# Side-chain recognition between a minibinder and a DUF4178 protein

A loop tyrosine gave this site its character, offering both an aromatic ring for packing and a hydrogen-bonding partner. It belonged to the target, a DUF4178 domain-containing protein from Bacillota, of which the sequence below may be a single domain.

Target sequence: MISRKIYRGIWKEGQAADGLAALQEDSAAKQLVEEGKLMTVAAFSWQNNVFLYYECTGTEIEPALVAGTAGPYLIDWEGEAAPRKWIEMIDVFHFNEPAGYEHWLRKAAVERRGGRVAHLKREKAASYIYYHYQLQEERAFHGNKYDIIAMHENLLFGYQEFPSVVEEPVVPGRLNTTGTPVPWEDSRMDLHFQPWEDDGYLYFKPVETVFAYYIEG

Starting minibinder, 63 residues: GKATKEQFIALRIFIDMYLSRHGGSEALVLEMEKKARKAKTVEELEAVKEEFLRRLDEELAAQ

This is the structural model for those sequences.
């Protein structure tokens, strides 16, 4: 059973460079891939944020075991029974779900693994989730098999691979309705984003990859 | 006239969704996204969209 995990960490003030160095020197992620326990693991950096994306091939693995040396440099995030260094982001959109190891194993070369971030207007977050869940669970149209978007507060983080692999989902959708807008532009997703103050990007923008390790198919 | 931020975002979403659904070349999509990011007017955005669709049609016809 393949499970996808996405986590957000936030560096303590003034400690991003040291935290990134610790993250880059940590061999745990690479070793977990070599042991076959993670199919893919990648880390991304943006300002004082760090993101982990990984795919467990069996027992789910806690992020502290994937990237534990970064922990001392991360702020503690409150709001659960114990403070957290790594915040699990909420999966809000994916075109496909893994149906086992062989189904999820990459069958062709992956040219680029990328992370990207965007902000939602807070008052539009529920609408964003509604339309994307509808699209996802109606299987209204297909798209990039390995694409996944997660949310924490009003921040979106997306993981993508290129070239795009388009595959009809093998896991059935959970809705039998036909409410997804046709064309998709009628969802007015353009109204949902809070533009970045940096004029270069008004929507999703790419973030730097720190590392990526993976099982080749 | 000058394009709104929402009009820029709508074009970027259109390009992203089209790539995701149809698979077009990465080179074409990256070039069109770069042009879209530099556009300042509604006319320039429409020109990018028209160029994207034309070039994608040519790529698909050549396959």
């Amino acid at each position: 059973m393949i499970s996808r995990k996405i986590y957000r960490g936030i560096w303590k003030e003034g400690q991003a460079a040291d935290g990134l160095a610790a993250l880059q020197e940590d061999s745990a992620a690479k070793q977990l891939v070599e042991e076959g326990k993670l199919m893919t693991v990648a880390a991304f950096s943006w300002q004082n944020n760090v993101f982990l994306y990984y795919e467990c091939t069996g027992t789910e693995i806690e992020p502290a075991l994937v990237a534990g040396t970064a922990g001392p440099y991360l702020i503690d995030w409150e709001g659960e029974a114990a403070p957290r260094k790594w915040i699990e982001m909420i999966d809000v959109f994916h075109f496909n779900e893994p149906a086992g190891y062989e189904h999820w194993l990459r069958k062709a070369a992956v040219e680029r693994r990328g992370g990207r971030v965007a902000h939602l207007k807070r008052e539009k977050a529920a609408s964003y989730i509604y339309y994307h869940y509808q699209l996802q669970e109606e299987r209204a149209f297909h798209g990039n098999k390995y694409d996944i978007i997660a949310m924490h507060e009003n921040l979106l983080f997306g993981y993508q691979e290129f070239p795009s692999v388009v595959e009809e989902p093998v896991v059935p959708g959970r809705l039998n309705t036909t409410g997804t807008p046709v064309p998709w532009e009628d969802s007015r997703m353009d109204l949902h984003f809070q533009p970045w103050e940096d004029d270069g990007y008004l929507y999703f923008k790419p973030v730097e990859t720190v590392f990526a390790y993976y099982i080749e198919g | 006239g000058k394009a709104t931020k929402e009009q820029f975002i709508a074009l970027r979403i259109f390009i992203d969704m089209y790539l995701s659904r149809h698979g077009g070349s990465e080179a074409l999509v990256l070039e069109m996204e770069k042009k879209a990011r530099k556009a300042k007017t509604v006319e320039e955005l429409e020109a990018v969209k028209e160029e994207f669709l034309r070039r994608l049609d040519e790529e698909l016809a050549a396959q």

All structures and effects on binding described here were inferred by computation, and none was measured.

The binder's first helix lay across the site, with its Asp16 hydrogen-bonded to that tyrosine, Tyr203, and salt-bridged to target Arg116. Its second helix reached target Phe162 and Tyr201. Each step made one change to the parent, the best design up to that point.

## 1. Valine in place of Ile13

Valine in place of Ile13, on the first helix, ranked worse than the parent. Isoleucine had rested against target Met189, Asp190, Phe193 and Tyr203. Of these, the shorter valine kept only Asp190, while picking up Leu202. The binder shifted, gaining some contacts and losing others, which suggested that the missing methyl group had helped to seat the helix. Ile13 stayed.

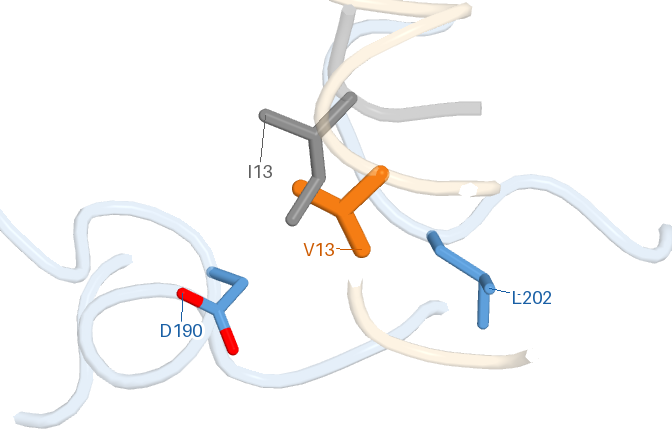
Valine (orange) in place of Ile13 (gray) beside target Asp190 and Leu202 (blue), with the old binder laid onto the new pose. In every panel, a dashed line is a polar contact in that particular model; the discussion ignores those that don't recur across predictions.

## 2. Phenylalanine in place of Ile9

With phenylalanine in place of Ile9, one helical turn earlier, predicted binding was far weaker. Isoleucine had nestled among target Asp190, Phe193, Leu202 and Tyr203, whereas the variant could not be placed reliably. The ring may have been too bulky for that space, and it was discarded.

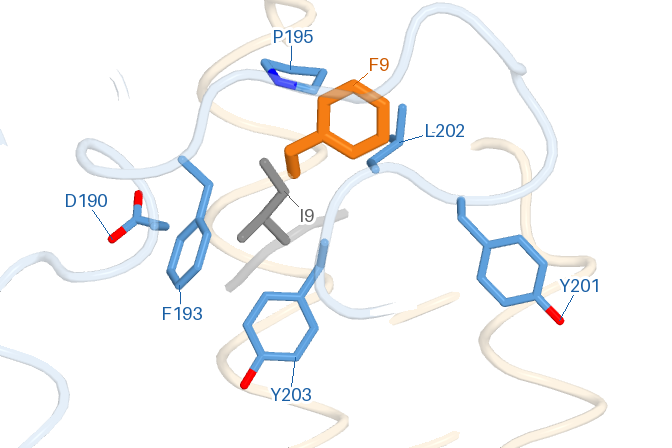
Phenylalanine in place of Ile9, laid onto the parent's pose, near target Asp190, Phe193, Leu202 and Tyr203.

## 3. Methionine in place of Glu33

Methionine in place of Glu33, on the second helix, was predicted to be very harmful. Glutamate had made no lasting contact with the target, yet the variant lacked a dependable binding mode. The contacts did not explain the loss, and the parent stood.

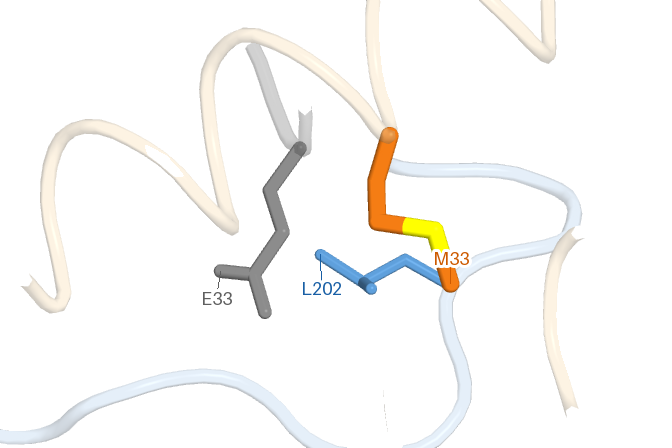
Methionine in place of Glu33, with target Leu202.

## 4. Leucine in place of Arg12

Leucine in place of Arg12 ranked far better and was carried forward. Both side chains reached from the first helix to target Tyr203, so the partner was unchanged. A compact hydrocarbon probably suited the aromatic surface without the cost of partly shielding a charge from water.

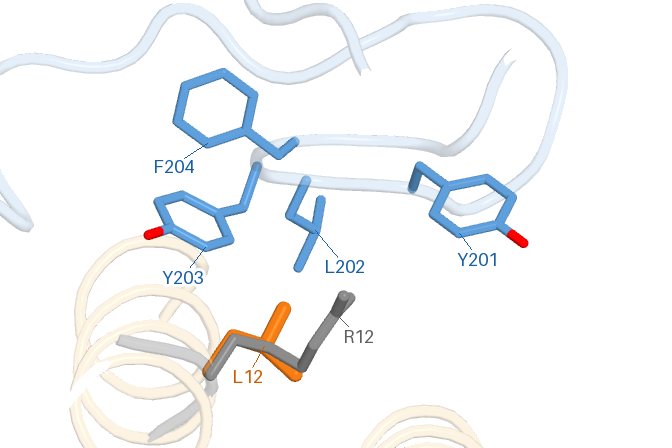
Leucine in place of Arg12, beside target Tyr201, Leu202, Tyr203 and Phe204.

## 5. Isoleucine in place of Arg37

The variant with isoleucine in place of Arg37 was expected to be a much weaker binder and was dropped. Arginine had stretched from the second helix to lie against target Tyr201, but isoleucine only grazed that residue and Gly200. Binder Ser20 also lost its hydrogen bond to target Ser164. The shorter side chain apparently lacked the necessary reach.

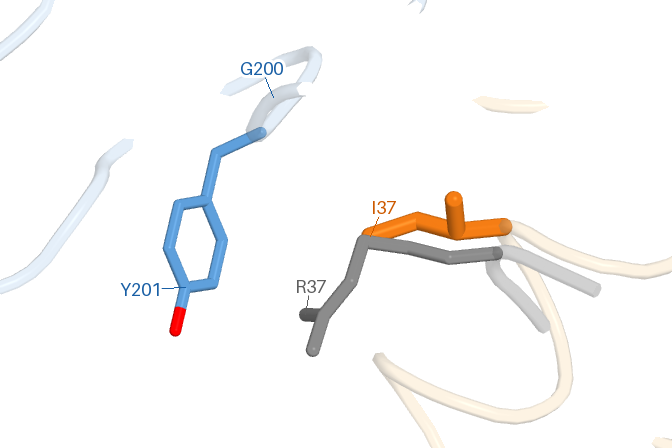
Isoleucine in place of Arg37, with target Gly200 and Tyr201.

## 6. Histidine in place of Ile9

Histidine in place of Ile9 ranked far worse. The parent's packing against target Asp190, Phe193 and Leu202 gave way to an uncertain placement of the whole binder. As with phenylalanine, a flat ring seemed a poor substitute for a branched aliphatic group, and Ile9 remained.

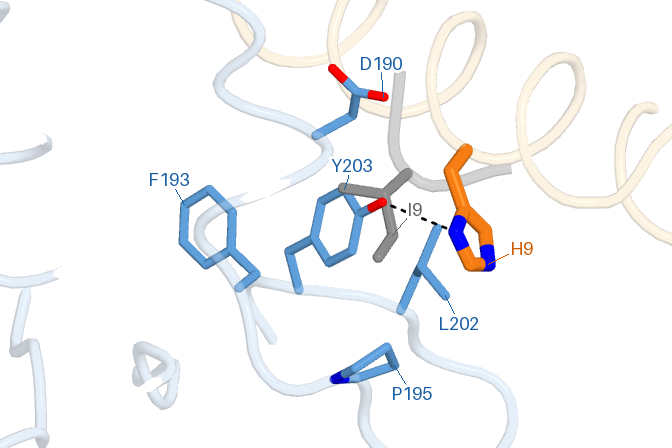
Histidine in place of Ile9, among target Asp190, Phe193, Pro195 and Leu202.

## 7. Tyrosine in place of Arg21

Tyrosine in place of Arg21, near the end of the first helix, made predicted binding much weaker and was rejected. It kept arginine's contact with target Phe141 and added Phe95. Despite further gains elsewhere, binder Ile13 lost its packing with target Asp190, binder Asp16 its packing with Tyr203, and binder Ser20 a hydrogen bond to the Asn144 backbone. Accommodating the ring may have disturbed these more valuable interactions.

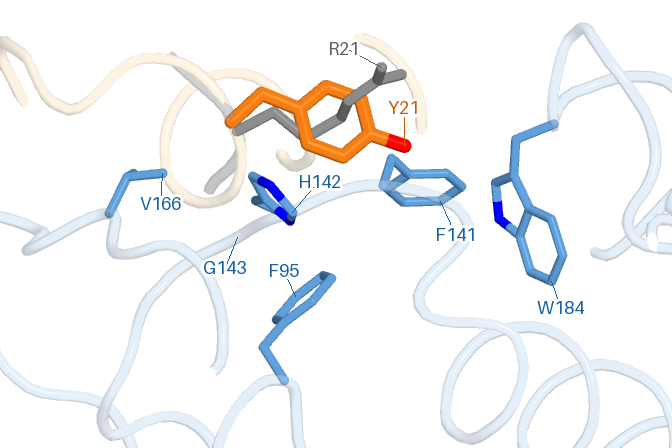
Tyrosine in place of Arg21, near target Phe95, Phe141 and Trp184.

## 8. Lysine in place of Phe8

Lysine in place of Phe8, on the first helix, was predicted to be helpful and entered the parent. Like phenylalanine, it leaned on target Leu202, which binder Leu12 now reached as well. Lysine's methylene groups plausibly supplied enough nonpolar surface while its charged tip remained in water.

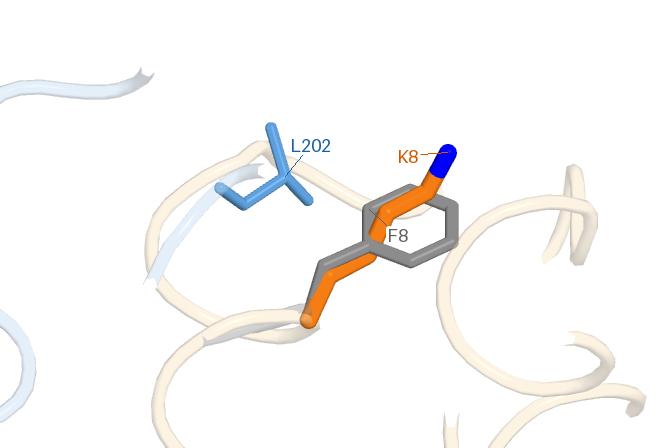
Lysine in place of Phe8, beside target Leu202.

## 9. Isoleucine in place of Leu12

Isoleucine in place of Leu12 ranked level with the parent, so leucine stayed. The isomer held on to target Tyr203 but let go of Leu202. Aliphatic contact with the tyrosine appeared to matter more than the position of the branch.

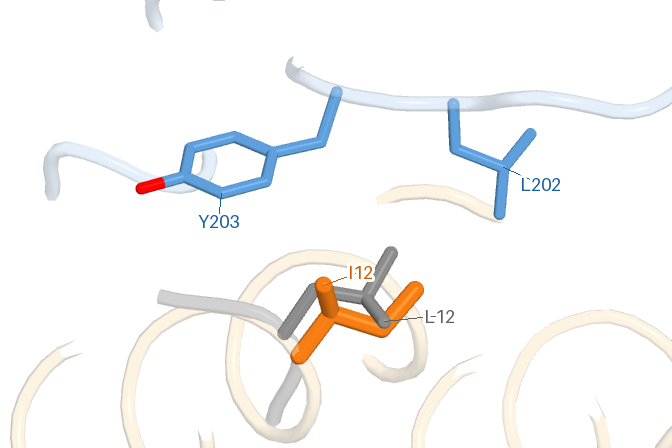
Isoleucine in place of Leu12, with target Leu202 and Tyr203.

## 10. Methionine in place of Arg21

Methionine in place of Arg21 was predicted to be harmless, though it brought no gain and was not adopted. It met target Phe141 as arginine had, implying that this position did not need a positive charge.

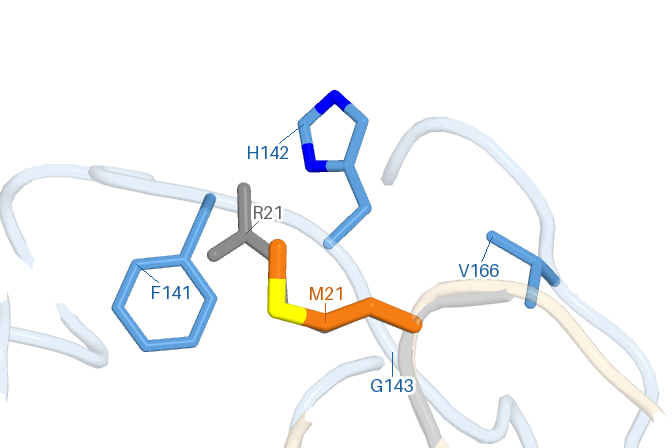
Methionine in place of Arg21, near target Phe141, His142, Gly143 and Val166.

## 11. Arginine in place of Ala10

With arginine in place of Ala10, on the first helix, predicted binding was about the same. Both residues touched target Asp190, but arginine also approached the positively charged target Arg188. Repulsion there may have offset any attraction to the aspartate. Alanine was retained.

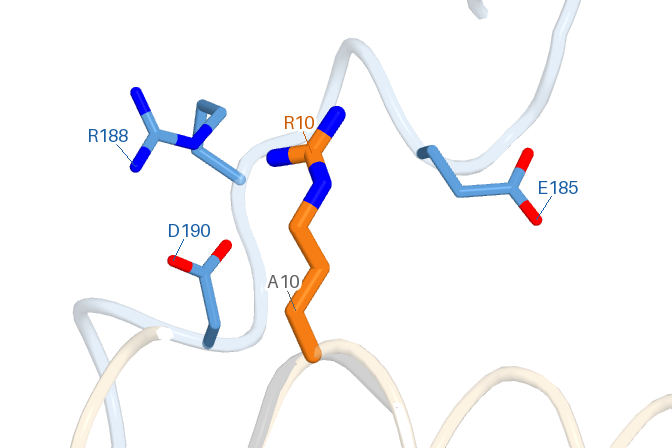
Arginine in place of Ala10, with target Glu185, Arg188 and Asp190.

## 12. Lysine in place of Arg21

Lysine in place of Arg21 left the ranking essentially unchanged, and the parent stood. Lysine gave up the packing against target Phe141 and merely brushed His142, Gly143 and Val166. Contact with Phe141 from this position therefore seemed dispensable.

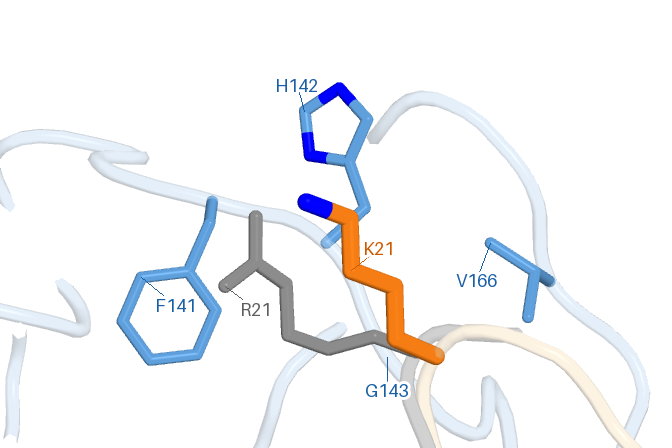
Lysine in place of Arg21, near target Phe141, His142, Gly143 and Val166.

## 13. Lysine in place of Ile9

Lysine in place of Ile9 was expected to give a far weaker binder and was set aside. It still lay against target Asp190 and Leu202 and formed hydrogen bonds to the backbone of Asp190 and Phe193, but the packing with Phe193 disappeared. Binder Lys5 and Glu6 parted from target Pro195 and Leu191, respectively, and binder Ser20 lost its bond to Ser164. The new hydrogen bonds probably could not repay the cost of placing a charge in largely nonpolar surroundings.

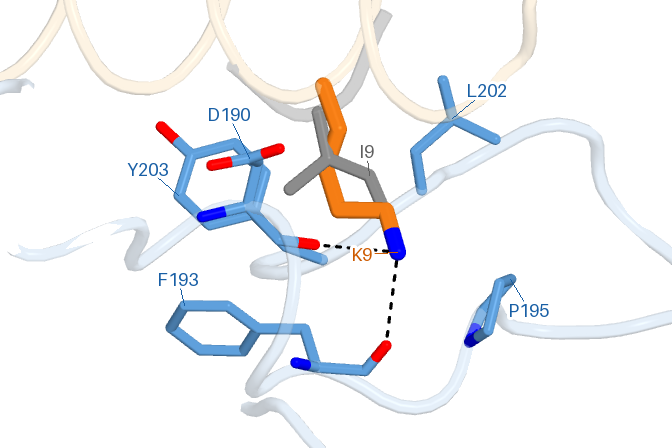
Lysine in place of Ile9, among target Asp190, Phe193, Pro195 and Leu202.

## 14. Histidine in place of Leu19

Histidine in place of Leu19, late in the first helix, ranked better and was carried forward. In the parent, leucine only skimmed target Ser164, and histidine made similarly faint contact with Ser164 and Phe162. These contacts did not account for the gain, although a more polar residue may have suited the rim of the interface.

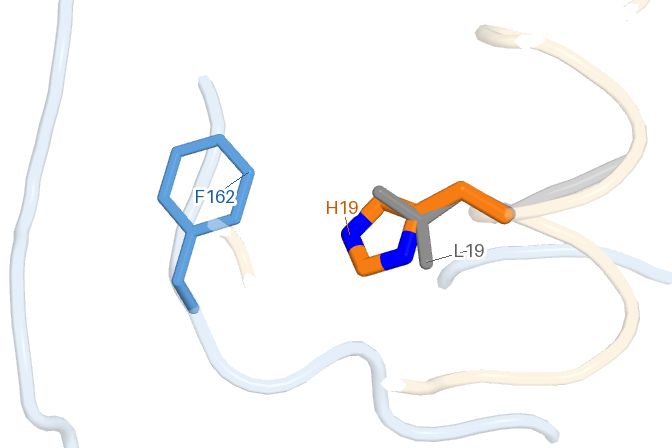
Histidine in place of Leu19, beside target Phe162.

## 15. Phenylalanine in place of Lys8

Phenylalanine in place of Lys8 weakened predicted binding, so lysine stayed. The ring still touched target Leu202, but binder Leu12 no longer did, and binder Lys5 lost target Pro195. This reversal agreed with step 8 and suggested that the ring hindered its neighbours' packing.

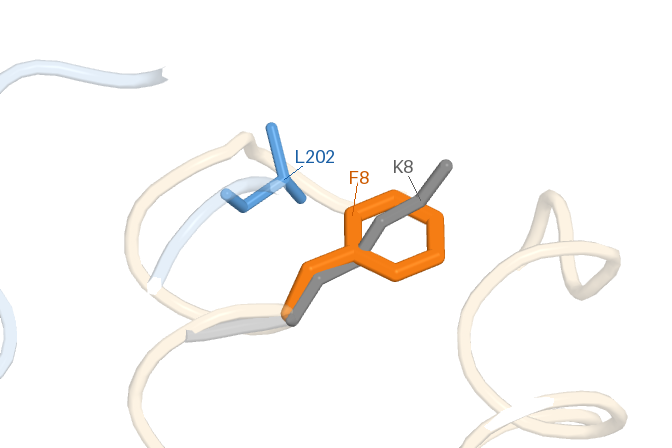
Phenylalanine in place of Lys8, beside target Leu202.

## 16. Phenylalanine in place of Met17

Phenylalanine in place of Met17, on the first helix, was predicted to be neutral. Either side chain lay against target Phe141 and Trp184, an aromatic patch that seemed to accept a ring as readily as a flexible thioether. Methionine was kept.

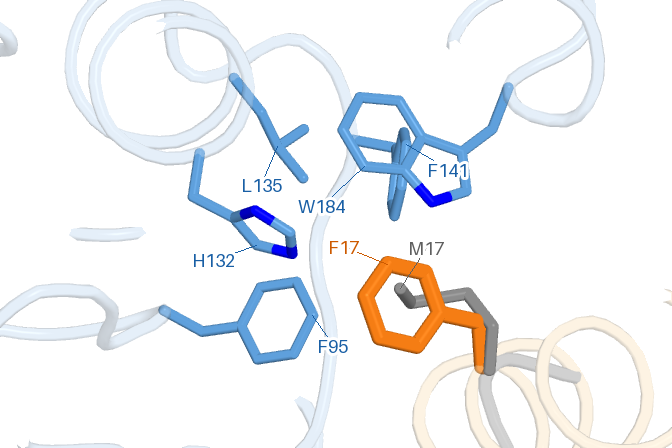
Phenylalanine in place of Met17, near target Phe95, Phe141 and Trp184.

## 17. Phenylalanine in place of Glu6

Phenylalanine in place of Glu6, early in the first helix, ranked about equal to the parent and was not taken up. It preserved the contact with target Leu191 and added Lys121 and Pro195. Binder Lys5 also gained a salt bridge to target Glu197, and binder Ile9 reached Pro195. Why the broader contact brought no advantage was unclear.

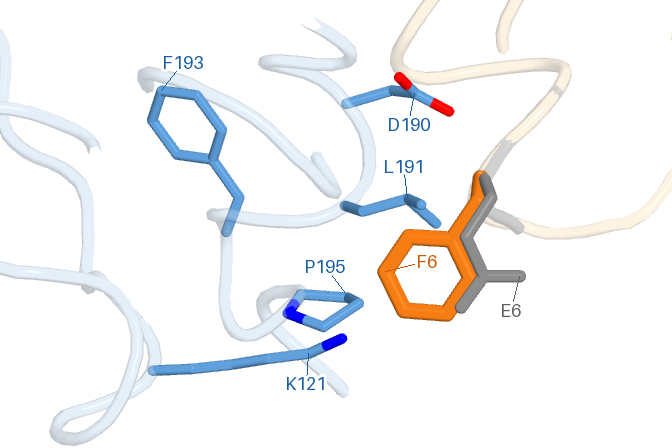
Phenylalanine in place of Glu6, with target Lys121, Leu191 and Pro195.

## What the target wanted from a binder

The best design carried lysine in place of Phe8, leucine in place of Arg12 and histidine in place of Leu19. It ranked far better than the start, and its interface was predicted with confidence.

Final sequence: GKATKEQKIALLIFIDMYHSRHGGSEALVLEMEKKARKAKTVEELEAVKEEFLRRLDEELAAQ

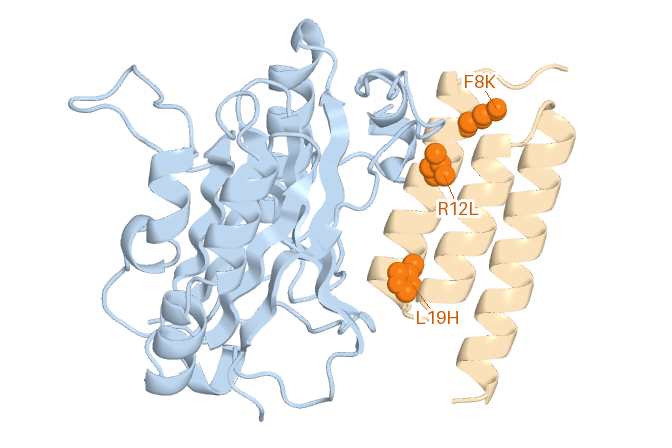
The final complex, with the target pale blue, the binder pale orange and the side chains that differ from the start as orange spheres.

The predictions favored an aliphatic core at binder positions 9, 12 and 13, set against target Met189, Asp190, Phe193, Leu202 and Tyr203. Isoleucine was preferred at 9 and 13, while either leucine or isoleucine served at 12. Farther along, methionine or phenylalanine at 17 covered target Phe141 and Trp184.

Polar contacts completed the modelled interface: binder Asp16 with target Arg116 and Tyr203, binder Ser20 with Asn144 and Ser164, and binder Glu26 with Arg112. Those binder positions were never varied, so their importance remained untested. At the margins, the predictions favored lysine at 8, histidine at 19, a long flexible side chain at 21, and keeping Glu33 and Arg37.

They argued against rings or lysine at 9, the shorter valine at 13, arginine at 12, phenylalanine at 8 and tyrosine at 21. Added contact alone did not ensure stronger predicted binding, particularly when the existing packing and hydrogen bonds of the first helix were disturbed.